Scientist: The site on our target, an ankyrin repeat protein from Pithovirus LCPAC401, mixes greasy helical surfaces with charged and polar side chains. How does a nanobody cover the first without frustrating the second?

The target is: MKIMYNIRIVSFQLACARGQIEIVKSYIPYITPEEVRSDNNRAFGYACALGGLEMAQLLVKSFNLTKEDVRSGDNFALQKACDNNQIETAKWLVETFDFTKDDICAKNNFMIWAACWTGSILTVKWLVKEFKLTIQDLNRINPRISSFQAACEMGHFKIVKWLAEEFNLIERDDRAIECARTGGYEEIERWLVERFK

The starting nanobody is: QVQLQESGGGLVQAGGSLRLSCAVSGIIFNGYLIYWYRQAPGKQRELVAIIIEDDYTIYADSAKGRFTISRDNTKNTVYLQMDNLKPEDTAVYYCNAERRGQQYWGQGTQVTVSS

Computed backbone of the complex, before any changes:
Amino acid sequence: MKIMYNIRIVSFQLACARGQIEIVKSYIPYITPEEVRSDNNRAFGYACALGGLEMAQLLVKSFNLTKEDVRSGDNFALQKACDNNQIETAKWLVETFDFTKDDICAKNNFMIWAACWTGSILTVKWLVKEFKLTIQDLNRINPRISSFQAACEMGHFKIVKWLAEEFNLIERDDRAIECARTGGYEEIERWLVERFK
Amino acid sequence: QVQLQESGGGLVQAGGSLRLSCAVSGIIFNGYLIYWYRQAPGKQRELVAIIIEDDYTIYADSAKGRFTISRDNTKNTVYLQMDNLKPEDTAVYYCNAERRGQQYWGQGTQVTVSS
């Protein structure tokens, strides 16, 4: 009984992460309200992070997940949708569950920082435009470098160019140049040097 | 395109250890589930371990307590630490990346455990 219970819940969570809609539907009659919410709503978090919008919507409808459920794990679901560039899921979460700019800017603007770090350009553009992020938001440090510098260090040239243009970044930022160099991205480094001269 | 390259295989005596690496390129690493599989000659490919995001791991019974899957997002690399190796662990080890049914496989790395 205990062993079968653990195998069932793990298989369910994995199916959610894989976006296996029909398999998840076959599990739903056997998953309790407590099981689906286990580990800070891990199943829902993985649906948002990996499984796609339809899977996330299926779980909300099937288990009547609340705003509190959706916000579990310090907004794990929204954070991971953003980190993994799951833009339709992120937009749906914000619209359906009333996430605010305060939610988006929490943890010293970690959400935009992480999107820059992971190269999630659709998420970066959406966060900036939808929530009217400012240069102050962009300049927050997490934990060692800013969001712009994170994009430089990780080699996300499209994000670097877009942010530079969007915020008219023309003042010399030696840390951004060092980040591009540390990451080994000579093209970004040269572009920054030319732009900041 | 997505490319996976395993490394770290080789010949080791029973009771020894190996650390396999799977380098992933061509995509944002954080969008994928990562698996380790193995296949011994004449046998079916079998699951060894899964890592979901960077914190949830699932192991086959044959691997529990001896193998550890982990990932380093800054290097886009997944590892399989294999301790207390047994001759039965001899196989080609494959990593696999999956996103909603789309799968990418490495070419495999040979692990041989001598008695």

Colleague: We can follow that edit by edit, numbering each chain sequentially, without an antibody scheme. Every structure and outcome here is a computed prediction, and none is a measurement.

Scientist: The first trial is Y56I, in the binder's CDR2. The tyrosine hydrogen-bonds to target Q13 and rests against R42 and Y46. Would you expect this to loosen the hold?

Colleague: Yes, the predicted hold is far looser, with no reliable pose. A short, branched side chain probably cannot replace a flat ring against the target's arginine and tyrosine.

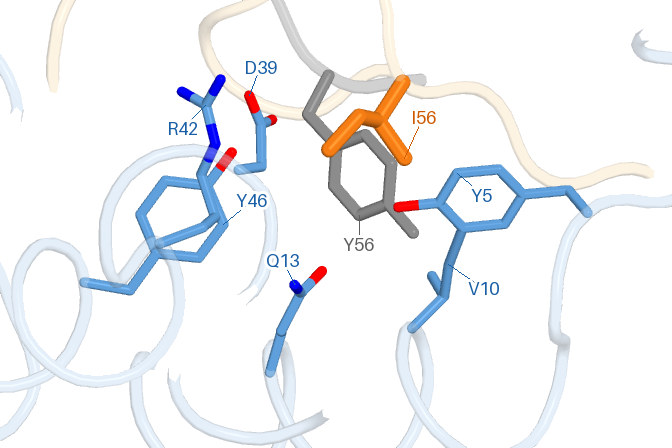
Y56I near target Q13, R42 and Y46, with the old side chain gray, the new one orange and target residues blue. These views use one predicted model apiece and draw its polar contacts as dashes; the discussion ignores those that don't recur across predictions.

Scientist: Back at the start, binder R100 in CDR3 lies over target G51 and G52, hydrogen-bonding to Q86 and the L50 backbone. Does R100N strengthen predicted binding?

Colleague: No, it weakens, and the placement becomes uncertain. Asparagine is polar but probably too short to span that stretch.

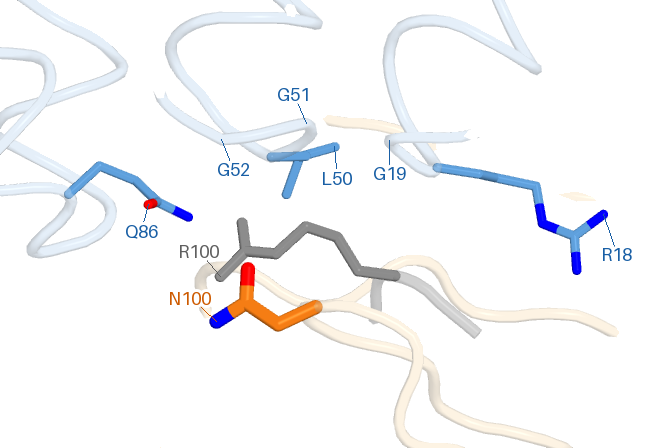
R100N near target L50, G51, G52 and Q86.

Scientist: And R100Y, replacing that same arginine over the target's glycines? Better, worse or a tie?

Colleague: Predicted worse, again without a dependable pose. Bulk alone seems insufficient; arginine's flexible reach or its charge may matter.

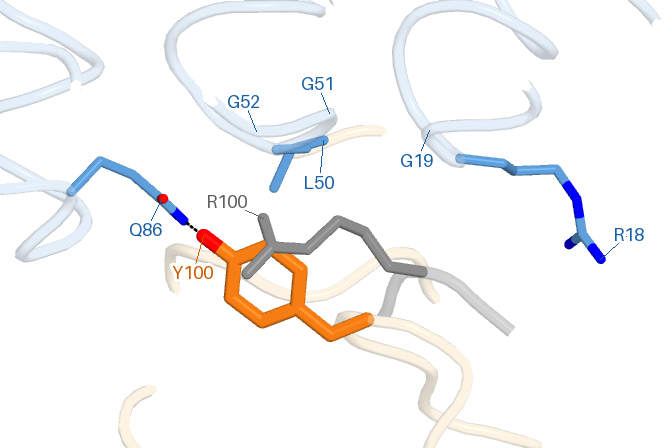
R100Y near target L50, G51, G52 and Q86.

Scientist: Now N30H with L33I, both in CDR1. Binder N30 makes a backbone hydrogen bond to target N84, while L33 touches target A17, R18 and L50. Is predicted affinity enhanced?

Colleague: Yes, and both edits carry forward. H30 hydrogen-bonds to target N84 and the D83 backbone and reaches T118, while I33 sits against target L14, A17 and L50. Binder D55 gains a hydrogen bond to target Y46, though binder R100 loses its hydrogen bonds. Histidine's wider contact may help, but neither edit is tested alone.

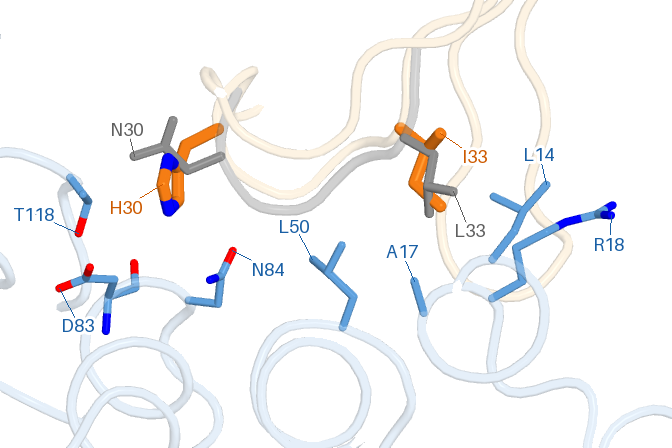
N30H and L33I near target L14, A17, L50, D83, N84 and T118.

Scientist: On that design, would you expect Y56P to loosen the hold? The tyrosine still meets target Q13, R42 and Y46.

Colleague: Yes, greatly, in the prediction. Proline keeps no lasting contact, and a new salt bridge from binder D55 to target R42 does not compensate. Losing the aromatic face is again the likely cost, and proline also constrains the backbone.

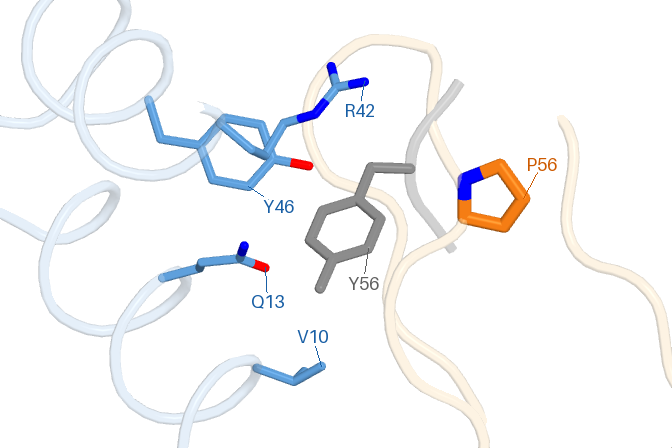
Y56P near target Q13, R42 and Y46.

Scientist: Take I33E with E53W. Binder I33 touches target L14, A17 and L50. Binder E53, in CDR2, lies against target Y46, forms a salt bridge with K80 and hydrogen-bonds to N84. Does modelled binding strengthen?

Colleague: No, it gets far weaker, and no convincing pose emerges. One edit puts charge on a greasy patch and the other removes the lysine's partner. Either could be responsible.

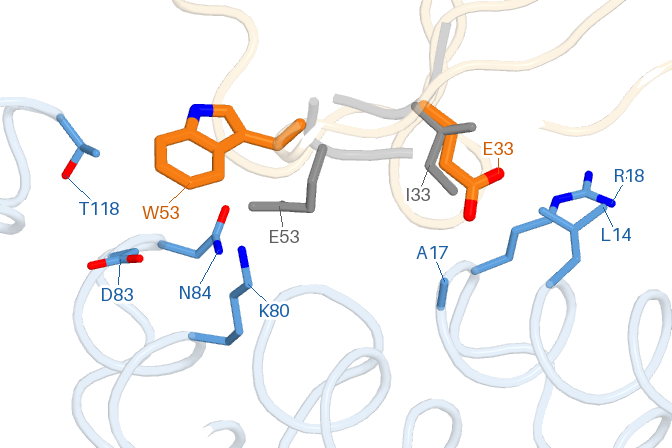
I33E and E53W, with the variant laid onto the earlier pose, near target L14, A17, K80 and N84.

Scientist: How would you tag Y56F against the best design so far? It replaces the tyrosine that hydrogen-bonds to target Q13 and touches R42 and Y46.

Colleague: Predicted better, so it stays. F56 contacts all three without the hydrogen bond, and binder I58 picks up target L14. Given the isoleucine and proline results, the ring appears to be what counts, and the hydroxyl is dispensable.

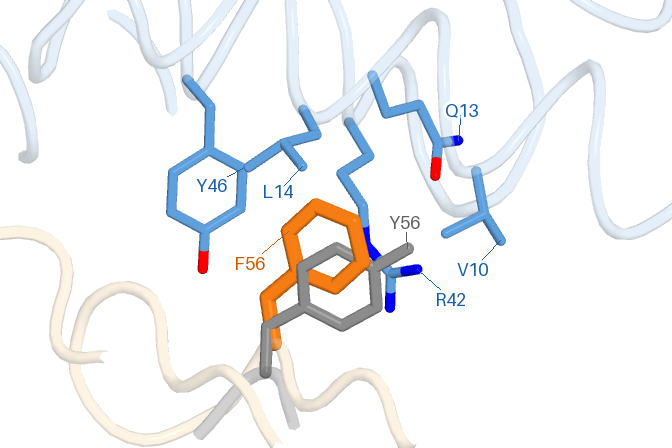
Y56F near target Q13, L14, R42 and Y46.

Scientist: Binder Y35, at the end of CDR1, hydrogen-bonds to target R18. Does Y35R enhance computed affinity?

Colleague: No, it is greatly diminished, with no trustworthy pose. The edit probably trades a hydrogen-bond partner for a positive charge facing another.

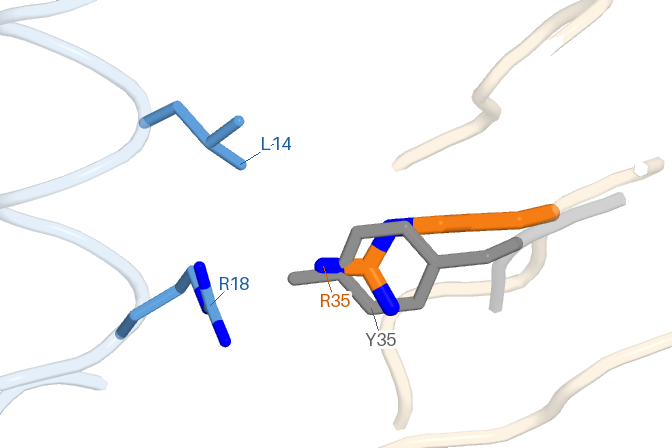
Y35R near target L14 and R18.

Scientist: What about Y35W with R100I? Here binder Y35 bonds to target R18, and binder R100 to target Q86. Would you expect a looser hold?

Colleague: Yes, the predicted hold is much looser, and the nanobody shifts position. W35 lands against target L50 and K80, and I100 against target N40. Losing both polar links may unseat it, though I cannot divide the blame.

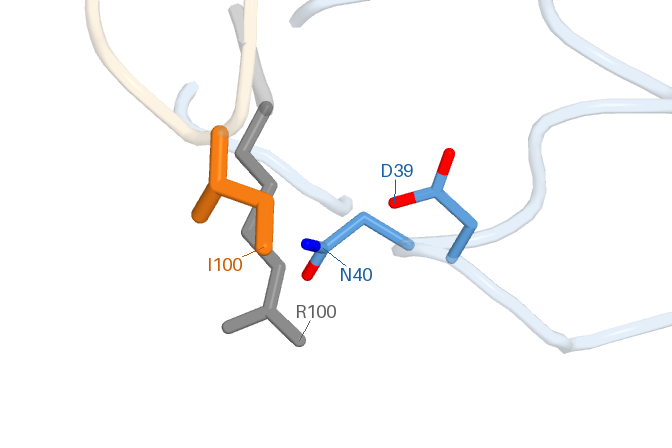
R100I near target D39 and N40, with the old binder laid onto the new pose.

Scientist: Next, G31M with E53D. Binder G31, in CDR1, only grazes target L50 and N84, while E53 engages target Y46, K80 and N84. Does predicted binding strengthen?

Colleague: Yes, and both are kept. D53 retains the salt bridge to target K80 and hydrogen-bonds to Y46 in place of N84. Binder D55 swaps its bond to target Y46 for a backbone bond to R42. M31 only brushes target L50, N84 and Q86. The shorter acid may fit more neatly, but the credit belongs to the pair.

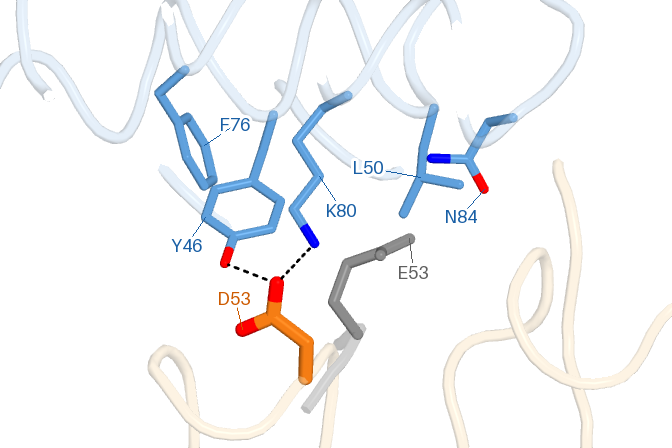
E53D near target Y46, K80 and N84.

Scientist: Tag M31I with F56M as better, worse or a tie. Binder M31 has those glancing contacts, and F56 lies against target Q13, L14, R42 and Y46.

Colleague: Far worse in the prediction, with no settled pose. It fits the need for a ring at binder position 56, although M31I could contribute.

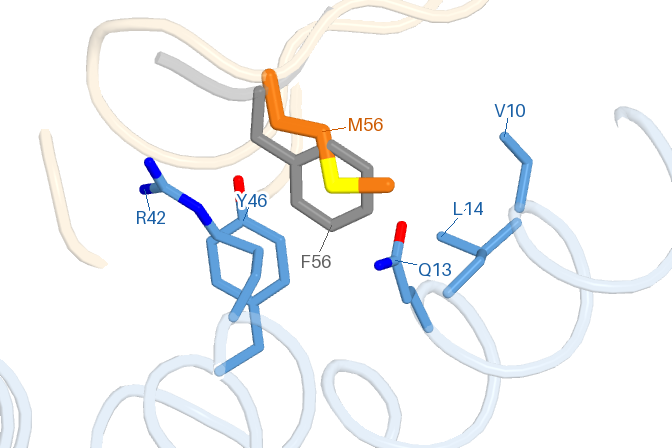
F56M near target Q13, L14, R42 and Y46.

Scientist: Binder F29, in CDR1, has no consistent contact with the target. Does F29V enhance predicted affinity over the best design so far?

Colleague: Yes, and it carries forward. V29 makes no lasting contact either, so its own contacts cannot explain this. Binder M31 now reaches target N85 and S120, and binder I33 touches target R18, so perhaps the loop settles differently.

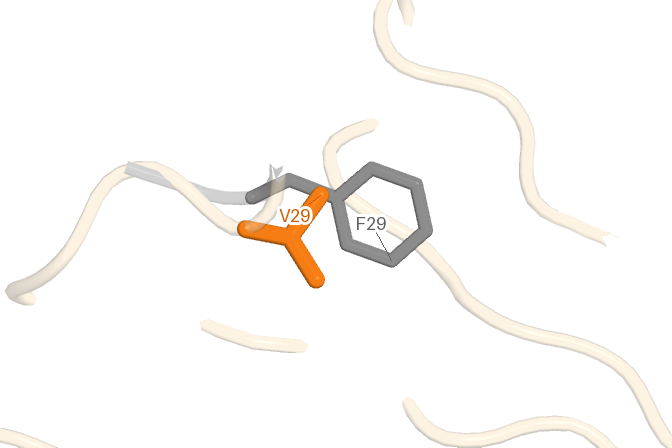
F29V, with no target residue close enough to be drawn.

Scientist: Would you expect I33Q to loosen the hold? That isoleucine now sits against target A17, R18 and L50.

Colleague: Yes, the modelled hold is far looser, and the pose is unreliable. Glutamine is uncharged, so polarity alone may be enough to spoil this largely nonpolar contact.

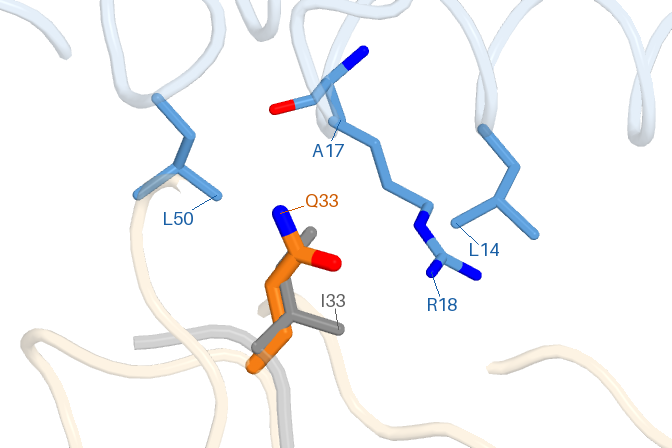
I33Q near target A17, R18 and L50.

Scientist: Consider I58V with R99Q. Binder I58, in CDR2, covers target V10 and L14, while R99, in CDR3, skims target N84 and Q86. Does computed binding strengthen?

Colleague: No, it stays roughly where it was, and neither edit is kept. V58 touches only target V10, Q99 has no stable contact, and binder R100 regains its bond to target Q86. The lost contacts may be minor, or offset by that bond.

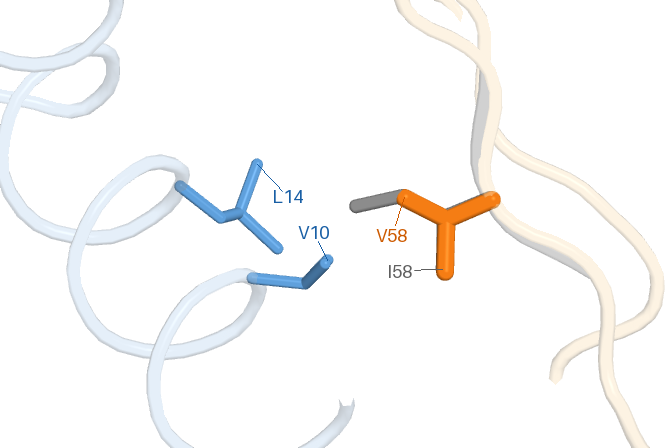
I58V near target V10 and L14.

Scientist: And your tag for I28V with Y35R? Binder I28, in CDR1, lightly touches target T118, G119 and H156, and Y35 still bonds to target R18.

Colleague: Predicted far worse. V28 keeps no regular contact, and R35 sits close to target R18, where repulsion is likely. Y35R was very costly alone, so this says little about I28V.

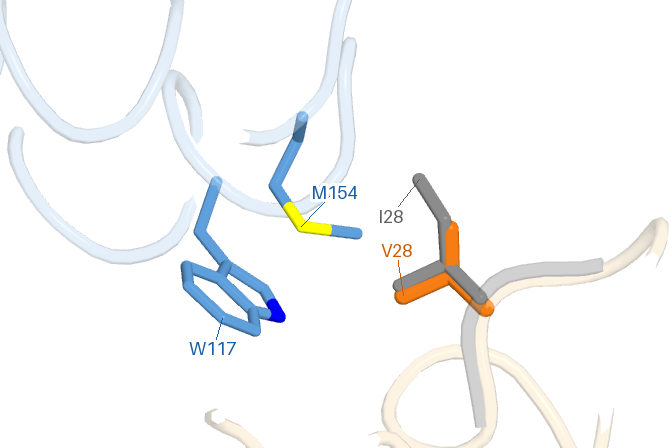
I28V near target W117 and M154, with the old binder laid onto the new pose.

Scientist: Which design comes out best overall?

Colleague: The one with F29V, N30H, G31M, L33I, E53D and Y56F. It is predicted to bind far better than the start, with a confidently modelled interface.

Its sequence is: QVQLQESGGGLVQAGGSLRLSCAVSGIIVHMYIIYWYRQAPGKQRELVAIIIDDDFTIYADSAKGRFTISRDNTKNTVYLQMDNLKPEDTAVYYCNAERRGQQYWGQGTQVTVSS

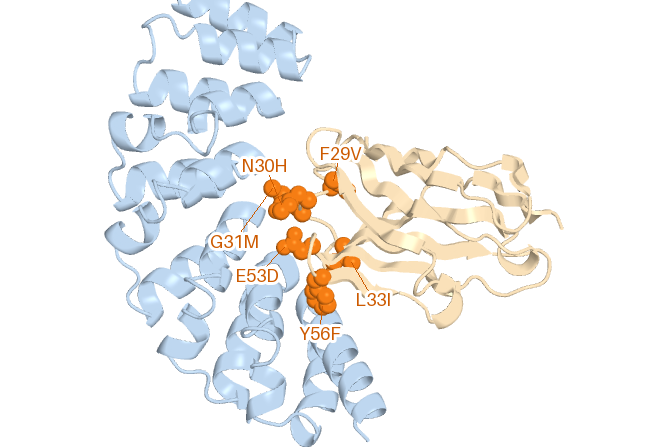
The whole final complex, with the target pale blue, the binder pale orange and side chains that differ from the start as orange spheres.

Scientist: So what does this target want from a binder?

Colleague: The predictions favor an aromatic ring at binder position 56, preferably phenylalanine, against target Q13, R42 and Y46, and a nonpolar side chain at 33 over target A17 and L50. They favor tyrosine at 35 facing target R18, which also pairs with binder E98, and arginine at 100 across target G51 and G52.

With less certainty, since these come from paired edits, they favor an acid at binder position 53 for target K80, histidine at 30 by target D83, and methionine at 31 by target N85. Valine is preferred to phenylalanine at 29, perhaps indirectly.

They argue against removing the ring at binder position 56, making 33 polar, putting positive charge at 35, or replacing the arginine at 100 with asparagine or tyrosine.